Designing a minibinder against tRNA-specific adenosine deaminase 2

The site on tRNA-specific adenosine deaminase 2, from Pancrustacea, posed a familiar chemical problem: greasy side chains lay among polar and charged ones. Covering the former releases water favorably, while burying the latter is costly unless they find new partners. All structures and binding effects here were computed, and none was measured in a laboratory.

Target sequence: MDWSIYMNKSLNLAKEALKAGEVPVGCIFVDNDGNILASGRNTVNETKNATRHAEINCIDIIIEDGLLEKLSTITVVVTVEPCIMCAAMLTNIGCTKIIYGCANDRFGGCGTVLMVPGLEKLKVQGDFYGNQSMDLLKQFYKGQNPNAPKNKVKRKAIKL

Starting 64-residue binder: MRLSDVLQEAFQEAKEQGLSPIERHFAVALRFIEFLKSRPDYQEFFDNFEEMEEAFEELFEKYQ

A model of the two together, with the target as the first chain:
Amino acid sequence: MDWSIYMNKSLNLAKEALKAGEVPVGCIFVDNDGNILASGRNTVNETKNATRHAEINCIDIIIEDGLLEKLSTITVVVTVEPCIMCAAMLTNIGCTKIIYGCANDRFGGCGTVLMVPGLEKLKVQGDFYGNQSMDLLKQFYKGQNPNAPKNKVKRKAIKL
Amino acid sequence: MRLSDVLQEAFQEAKEQGLSPIERHFAVALRFIEFLKSRPDYQEFFDNFEEMEEAFEELFEKYQ
Repeated sequence: MDWSIYMNKSLNLAKEALKAGEVPVGCIFVDNDGNILASGRNTVNETKNATRHAEINCIDIIIEDGLLEKLSTITVVVTVEPCIMCAAMLTNIGCTKIIYGCANDRFGGCGTVLMVPGLEKLKVQGDFYGNQSMDLLKQFYKGQNPNAPKNKVKRKAIKL
Repeated sequence: MRLSDVLQEAFQEAKEQGLSPIERHFAVALRFIEFLKSRPDYQEFFDNFEEMEEAFEELFEKYQ
């Protein structure tokens, strides 16, 4: 299976997040047959919910679509290393593999800050299109958030 | 209650308790495990809940 096709789809979702004034993270859940079962981007700022990372939004889609039995077949393709929260959740739902782009220096749960319990049972591949992922993050932190109040002091990105 | 609402509640409680950003990640992860344990439809996928909780609590103390 050519994972570059799927990472490019996640990068396009990350670009959508950037345009929407969000931290540019995109994520897809792919089954063993190559079907995309869920796709999502970061929506923390627009929902005012610090837990609305791309991965959580994908999990919500799987739950809403009644696809819980497929979770054990999922490969997660995400542009940025899952944070501790997301890595813990992905491990606990039983996905088989995580492919991520750039490291998450502040909260990375797949090896950068720590490795969440149970992650050793999964295959994890990092630094896959990592430069492209990092370039999007750099753009977000340098630029104005399009959804931010125009007359107010720019806020830092919401941390978990 | 949706999963994301449960997690947001845990995040806000941890923030109000004065937990650090890293500690909040652990608090939310532990609440996620508790959420799964409360649901019969998930229990067949997660037969090692106590082991997972102990592992997260050990990490939490390490990063305090």

Each round mutated the best design so far and was judged against it. Mutations always refer to the binder.

Round 1 made S4L, I22L and F56L in the starting design, which had no reliable pose and so no assignable contacts. After these mutations, the binder was predicted to bind more loosely. It still had no convincing placement, leaving the loss unexplained.

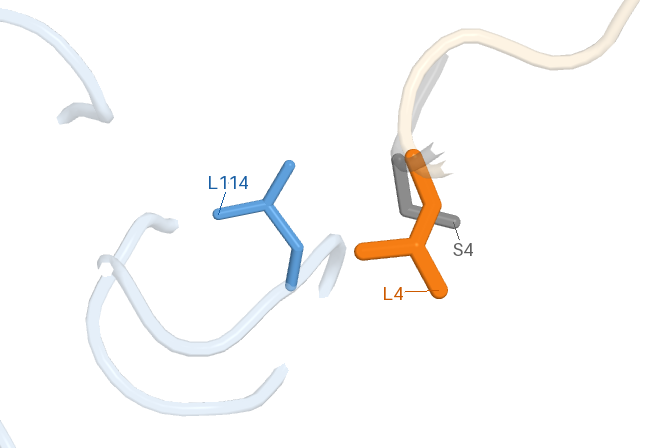
S4L near target L114, with the old binder laid onto the new pose, the old side chain gray, the new one orange and target residues blue. Here and below, any dashes link polar atoms that lie close in one sampled model; the text counts only contacts that most of the models share.

Round 2 tried H25Q in helix 2, again with no known contacts. With it, the prediction showed steady binding, and the start was retained. Neither version docked convincingly, so this said little about the position.

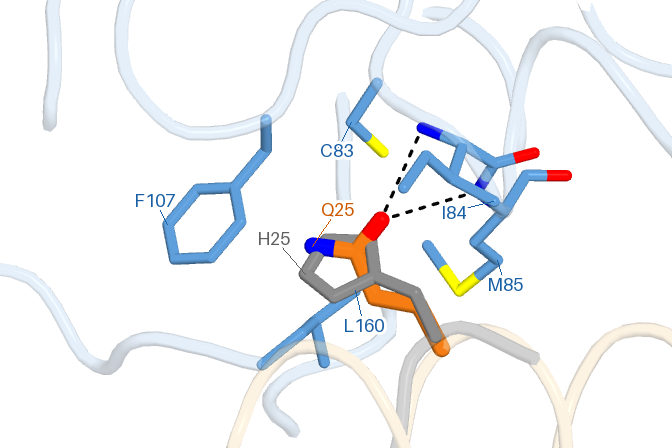
H25Q with target C83, I84, M85 and F107.

Round 3 made F32I, also in helix 2 of the unplaced binder. Predicted binding rose, and the mutation was kept. A credible pose appeared, with I32 against the target's M85 and M89. Isoleucine may have suited these flexible, greasy methionines, though there were no earlier contacts to compare.

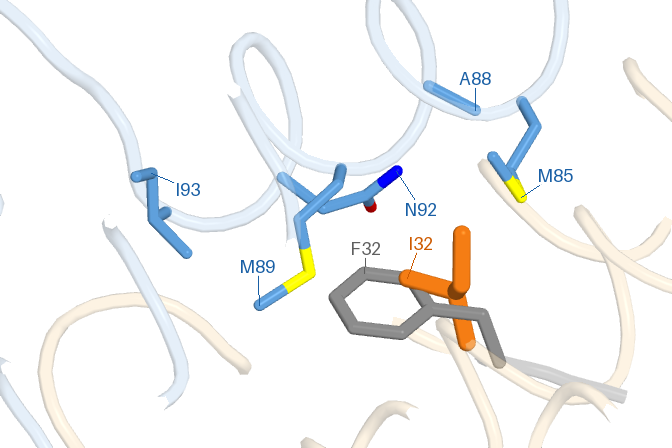
F32I with target M85, A88, M89, N92 and I93.

Round 4 tested H25N, where the histidine now lay against the target's C83, I84, F107 and L160. This was a large predicted loss for binding, and the pose became unreliable. Asparagine is shorter and lacks a ring, so it probably covered this nonpolar patch poorly.

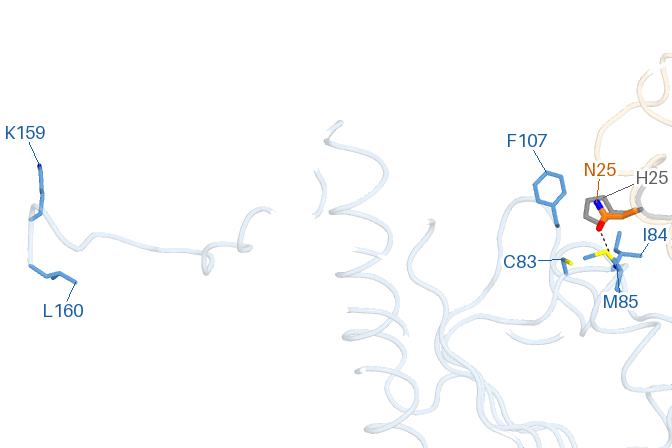
H25N with target C83, I84, F107 and L160.

Round 5 combined Q8T, F35W and L36D. Q8 had touched the target's N49 and hydrogen-bonded to the backbone of K48 and A50, while F35 met target I63 and L36 met target N92 and I93. Benchmarked against the best design so far, the variant ranked lower for predicted binding, with no dependable pose. A charge beside I93 was one plausible cost, but no mutation was isolated.

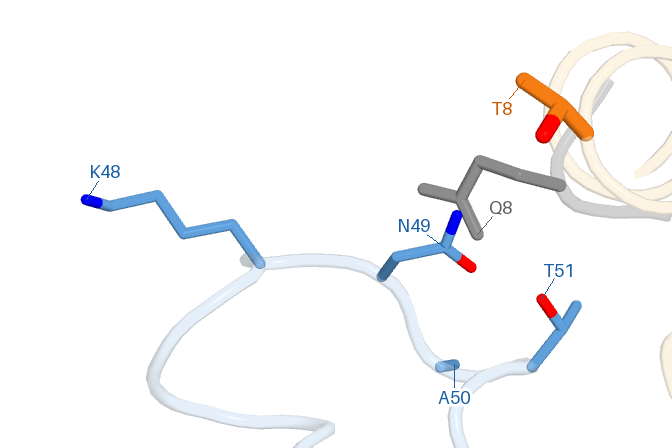
Q8T with target K48, N49, A50 and T51.

Round 6 made I32L at the contact with the target's M85 and M89. The variant's predicted affinity decreased, and its placement became uncertain. Leucine and isoleucine are the same size, so shape may have mattered in this background.

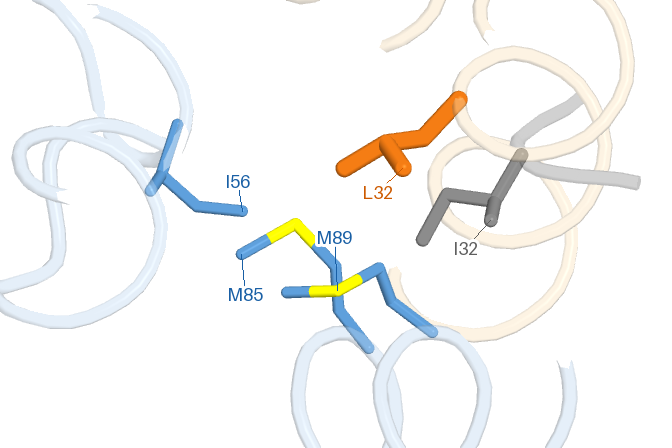
I32L with target I56, M85 and M89.

Round 7 combined Y42F, N48Y and F56I. Y42 had rested on the target's L68, N48 had grazed target K121, and F56 had covered target A88, V116 and P117. After these mutations, the binder was expected to bind more loosely. No trustworthy pose remained to show which was responsible.

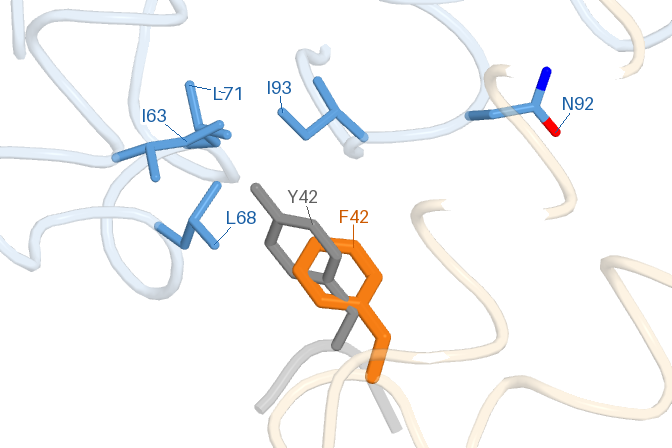
Y42F with target I63, L68, L71 and I93.

Round 8 put H25D at the histidine's contact with target C83, I84, F107 and L160. The prediction showed looser binding and no settled pose. Aspartate probably paid for shedding water against a largely nonpolar surface.

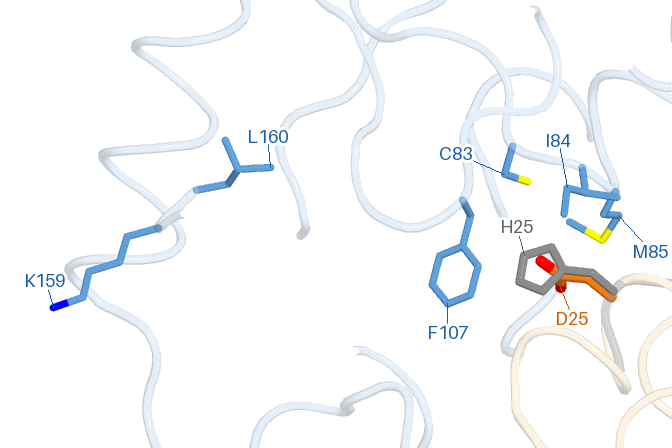
H25D with target C83, I84, F107 and L160.

Round 9 tried Y42F alone, in helix 3 against the target's L68. Predicted binding rose, and the mutation was kept. F42 touched target I63 as well as L68, and the binder's F45 and F46 picked up target L68 and L71, although binder S4, F26 and F35 each lost a contact. Removing the hydroxyl probably let the ring settle among greasy side chains. This pointed to N48Y or F56I, or the combination, as the trouble in round 7.

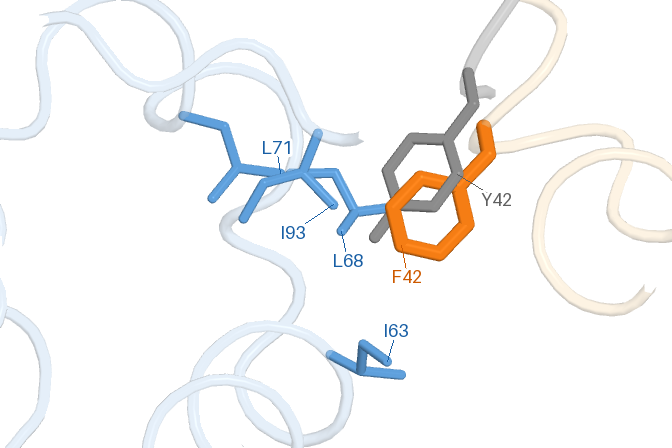
Y42F with target I63, L68, L71 and I93.

Round 10 repeated H25N in the updated design, where H25 still met target C83, I84, F107 and L160. It was again a large predicted loss, with no reliable pose. The improvement in helix 3 evidently could not make up for losing the histidine.

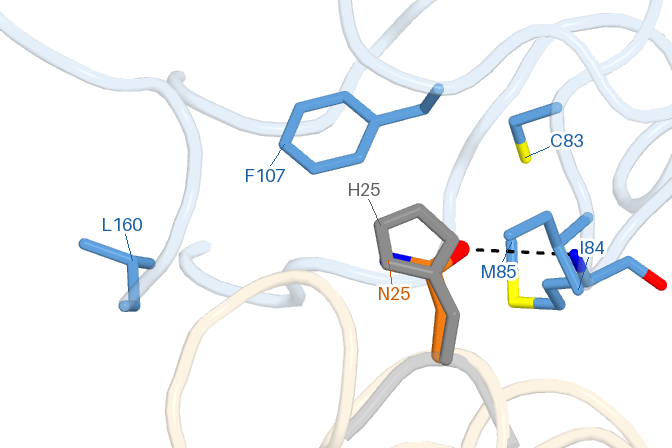
H25N with target C83, I84, F107 and L160.

Round 11 combined the reversions I32F and F42Y with F46M. I32 had touched the target's M85 and M89, F42 its I63 and L68, and F46 its L71 and I93. Against the best design so far, the variant ranked about equally for predicted binding and was not adopted. F32 met target M89 and I93, Y42 only brushed L68, and M46 had no lasting partner. Binder L7, H25 and F26 gained contacts while L36 and D41 lost theirs. The contacts did not explain why undoing two gains cost so little, but phenylalanine at 32 could evidently be accommodated.

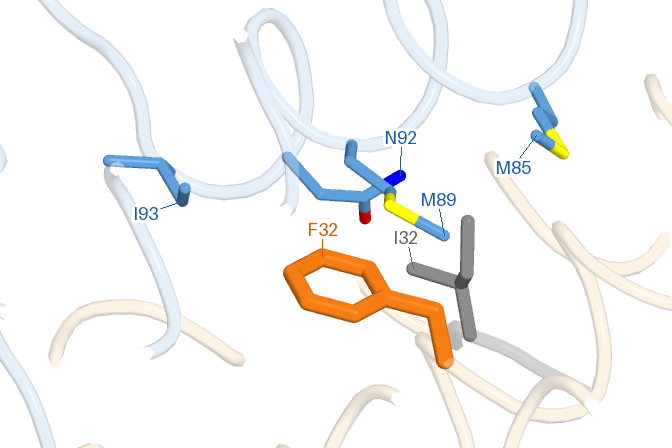
I32F with target M85, M89, N92 and I93.

Round 12 made F11Y, M52N and F56L. F11 had touched the target's A50 and L160, M52 its N92, P117 and G118, and F56 its A88, V116 and P117. Predicted affinity increased greatly, and all three were kept. Y11 lay against target A50 and T51, N52 hydrogen-bonded to target N92, and L56 retained only P117. Binder S4 also regained a backbone hydrogen bond to target D60. Pairing the amides of N52 and N92 was an attractive explanation, but the credit belonged to the set.

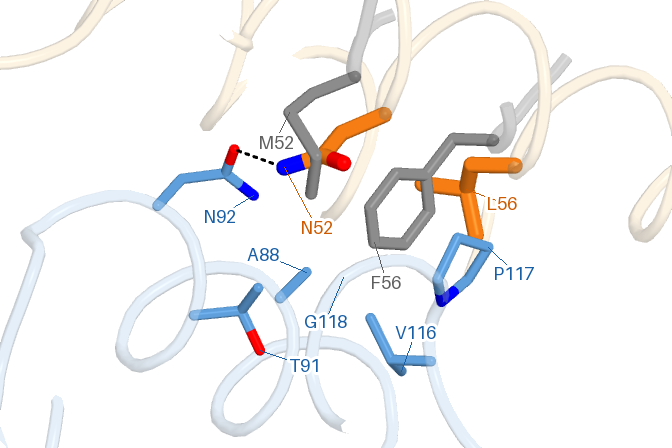
M52N and F56L with target A88, N92, V116, P117 and G118.

Round 13 tried Q8N, shortening the helix 1 residue that touched target N49 and bonded to the backbone of target K48 and A50. Afterwards the binder was predicted to bind as before, and Q8 stayed. N8 kept the N49 contact without those hydrogen bonds, while binder L3 reached target M89. The bonds therefore seemed dispensable.

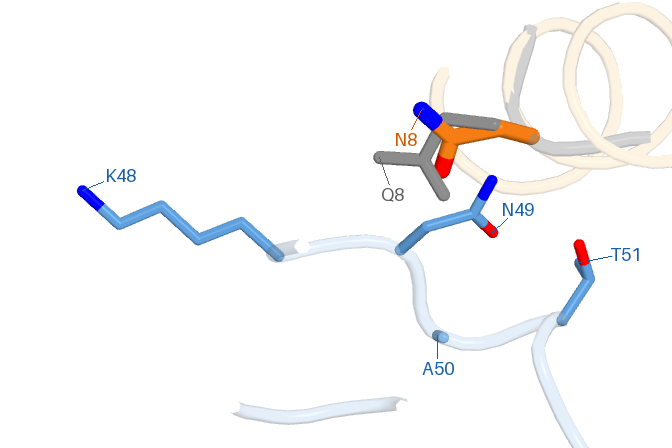
Q8N with target K48, N49, A50 and T51.

Round 14 combined H25W, F42M and N52V. H25 had met the target's C83, I84 and F107, F42 its L68, L71 and I93, and N52 had bonded to its N92. The prediction showed far looser binding, without a credible pose. Tryptophan may have been too bulky, methionine lacked the ring, and valine could not form the side-chain hydrogen bond, but these effects could not be separated.

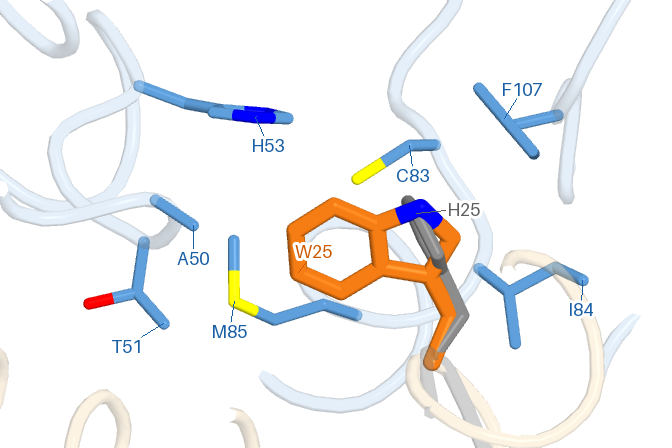
H25W with target H53, C83, I84, M85 and F107.

Round 15 tested Q8T alone, at the same contact with the target's K48, N49 and A50. Predicted binding dropped. T8 hydrogen-bonded to N49, but binder R2 and L3 lost their hold on target D60, and binder S4 lost its backbone bond to N49. Since asparagine had been tolerated, threonine's branching next to the backbone may have unsettled the start of helix 1.

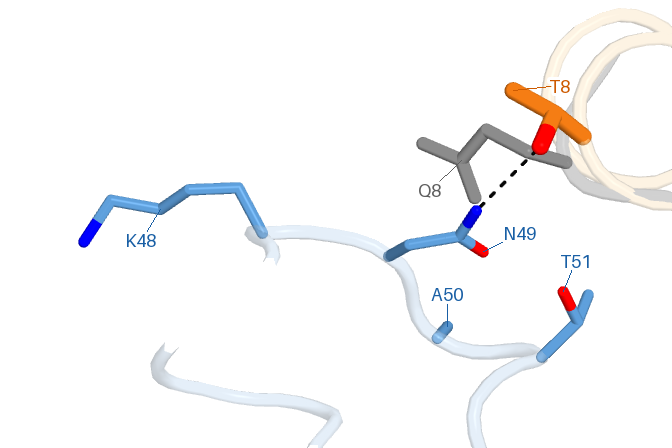
Q8T with target K48, N49, A50 and T51.

Round 16 made V28A, I32G and F45L. V28 had touched the target's T51 and M85, I32 its M85 and M89, and F45 its E69. Together they were a predicted gain for binding and were kept. A28 retained M85, G32 scarcely reached M89, and L45 met target L68. Binder L7 now contacted both methionines and L3 contacted M89, although Q8 lost its bond to target K48. Trimming helix 2 may have let helix 1 take over this patch, though no mutation was tested alone.

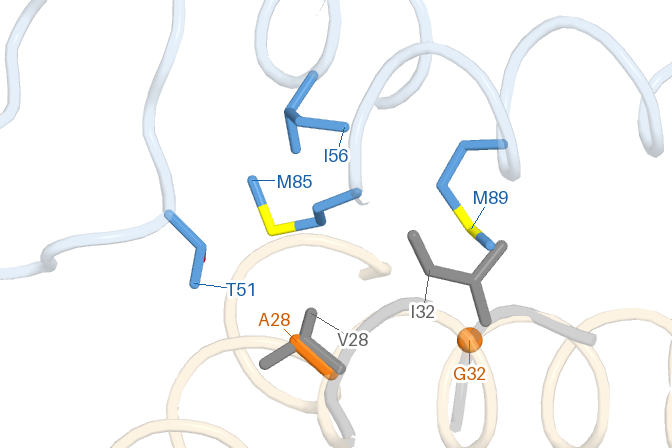
V28A and I32G with target T51, I56, M85 and M89.

Round 17 combined Q8D, R39F and L45F. Q8 had touched the target's N49 and bonded to its A50 backbone, R39 had skimmed its I63, and L45 had rested on its L68. Compared with the best design so far, the variant ranked about equally for predicted binding and was set aside. D8 kept only N49, and F39 covered target I63 and L68, but F45 had no stable contact and binder F42 lost I63. The new packing may simply have replaced the old.

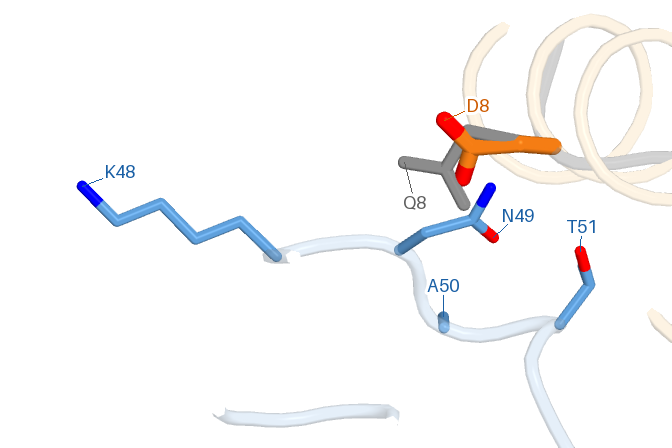
Q8D with target K48, N49, A50 and T51.

Round 18 made D41S in helix 3, beside the target's L68. Predicted affinity was maintained, and D41 stayed. S41 hardly reached L68, suggesting that neither this contact nor the charge mattered much.

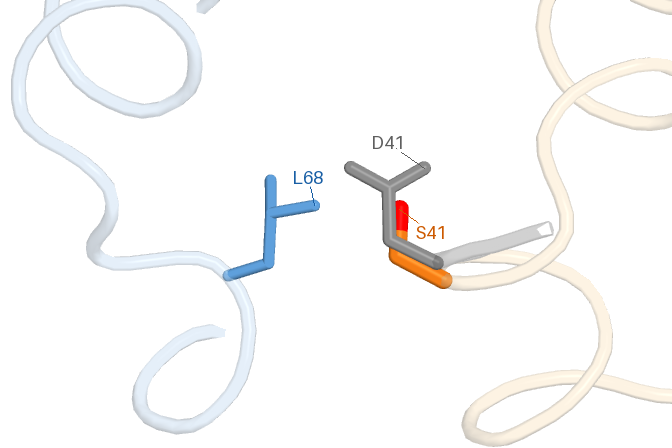
D41S with target L68.

The overall best was the round 16 design, carrying F11Y, V28A, I32G, Y42F, F45L, M52N and F56L. It had a confidently modelled interface and was predicted to bind far better than the start.

Final sequence: MRLSDVLQEAYQEAKEQGLSPIERHFAAALRGIEFLKSRPDFQELFDNFEENEEALEELFEKYQ

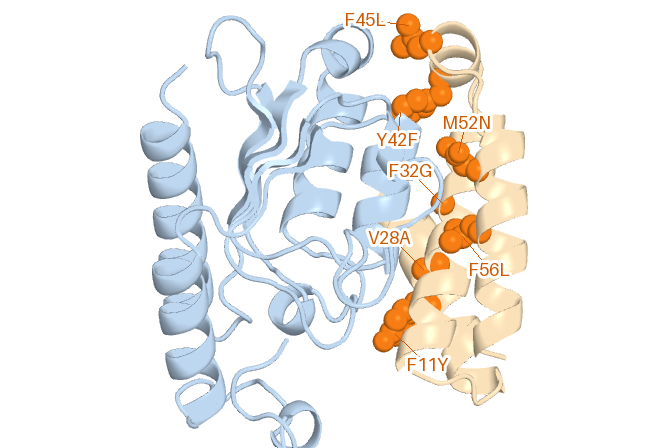
The whole final complex, with the target pale blue, the binder pale orange and side chains that differ from the start as orange spheres.

For this target, the predictions favored well-fitted nonpolar packing with selected polar partners. The best-supported binder choices were histidine at 25, against target C83, I84 and F107, and phenylalanine at 42, among target I63, L68, L71 and I93. The target's M85 and M89 suited greasy cover, supplied by binder L3 and L7 once positions 28 and 32 were small. Binder N52, bonded to target N92, was favored as part of a set with Y11 and L56. At the binder's N-terminus, the model showed R2 in a salt bridge with target E64 and S4 hydrogen-bonded to target R52 and D60, though neither was tested alone.

Binder position 8 accepted glutamine or asparagine, and position 41 aspartate or serine. The predictions argued against asparagine or aspartate at 25, threonine at 8, and leucine in place of isoleucine at 32. Less certainly, they discouraged a charge at 36 and the combination of tryptophan at 25, methionine at 42 and valine at 52.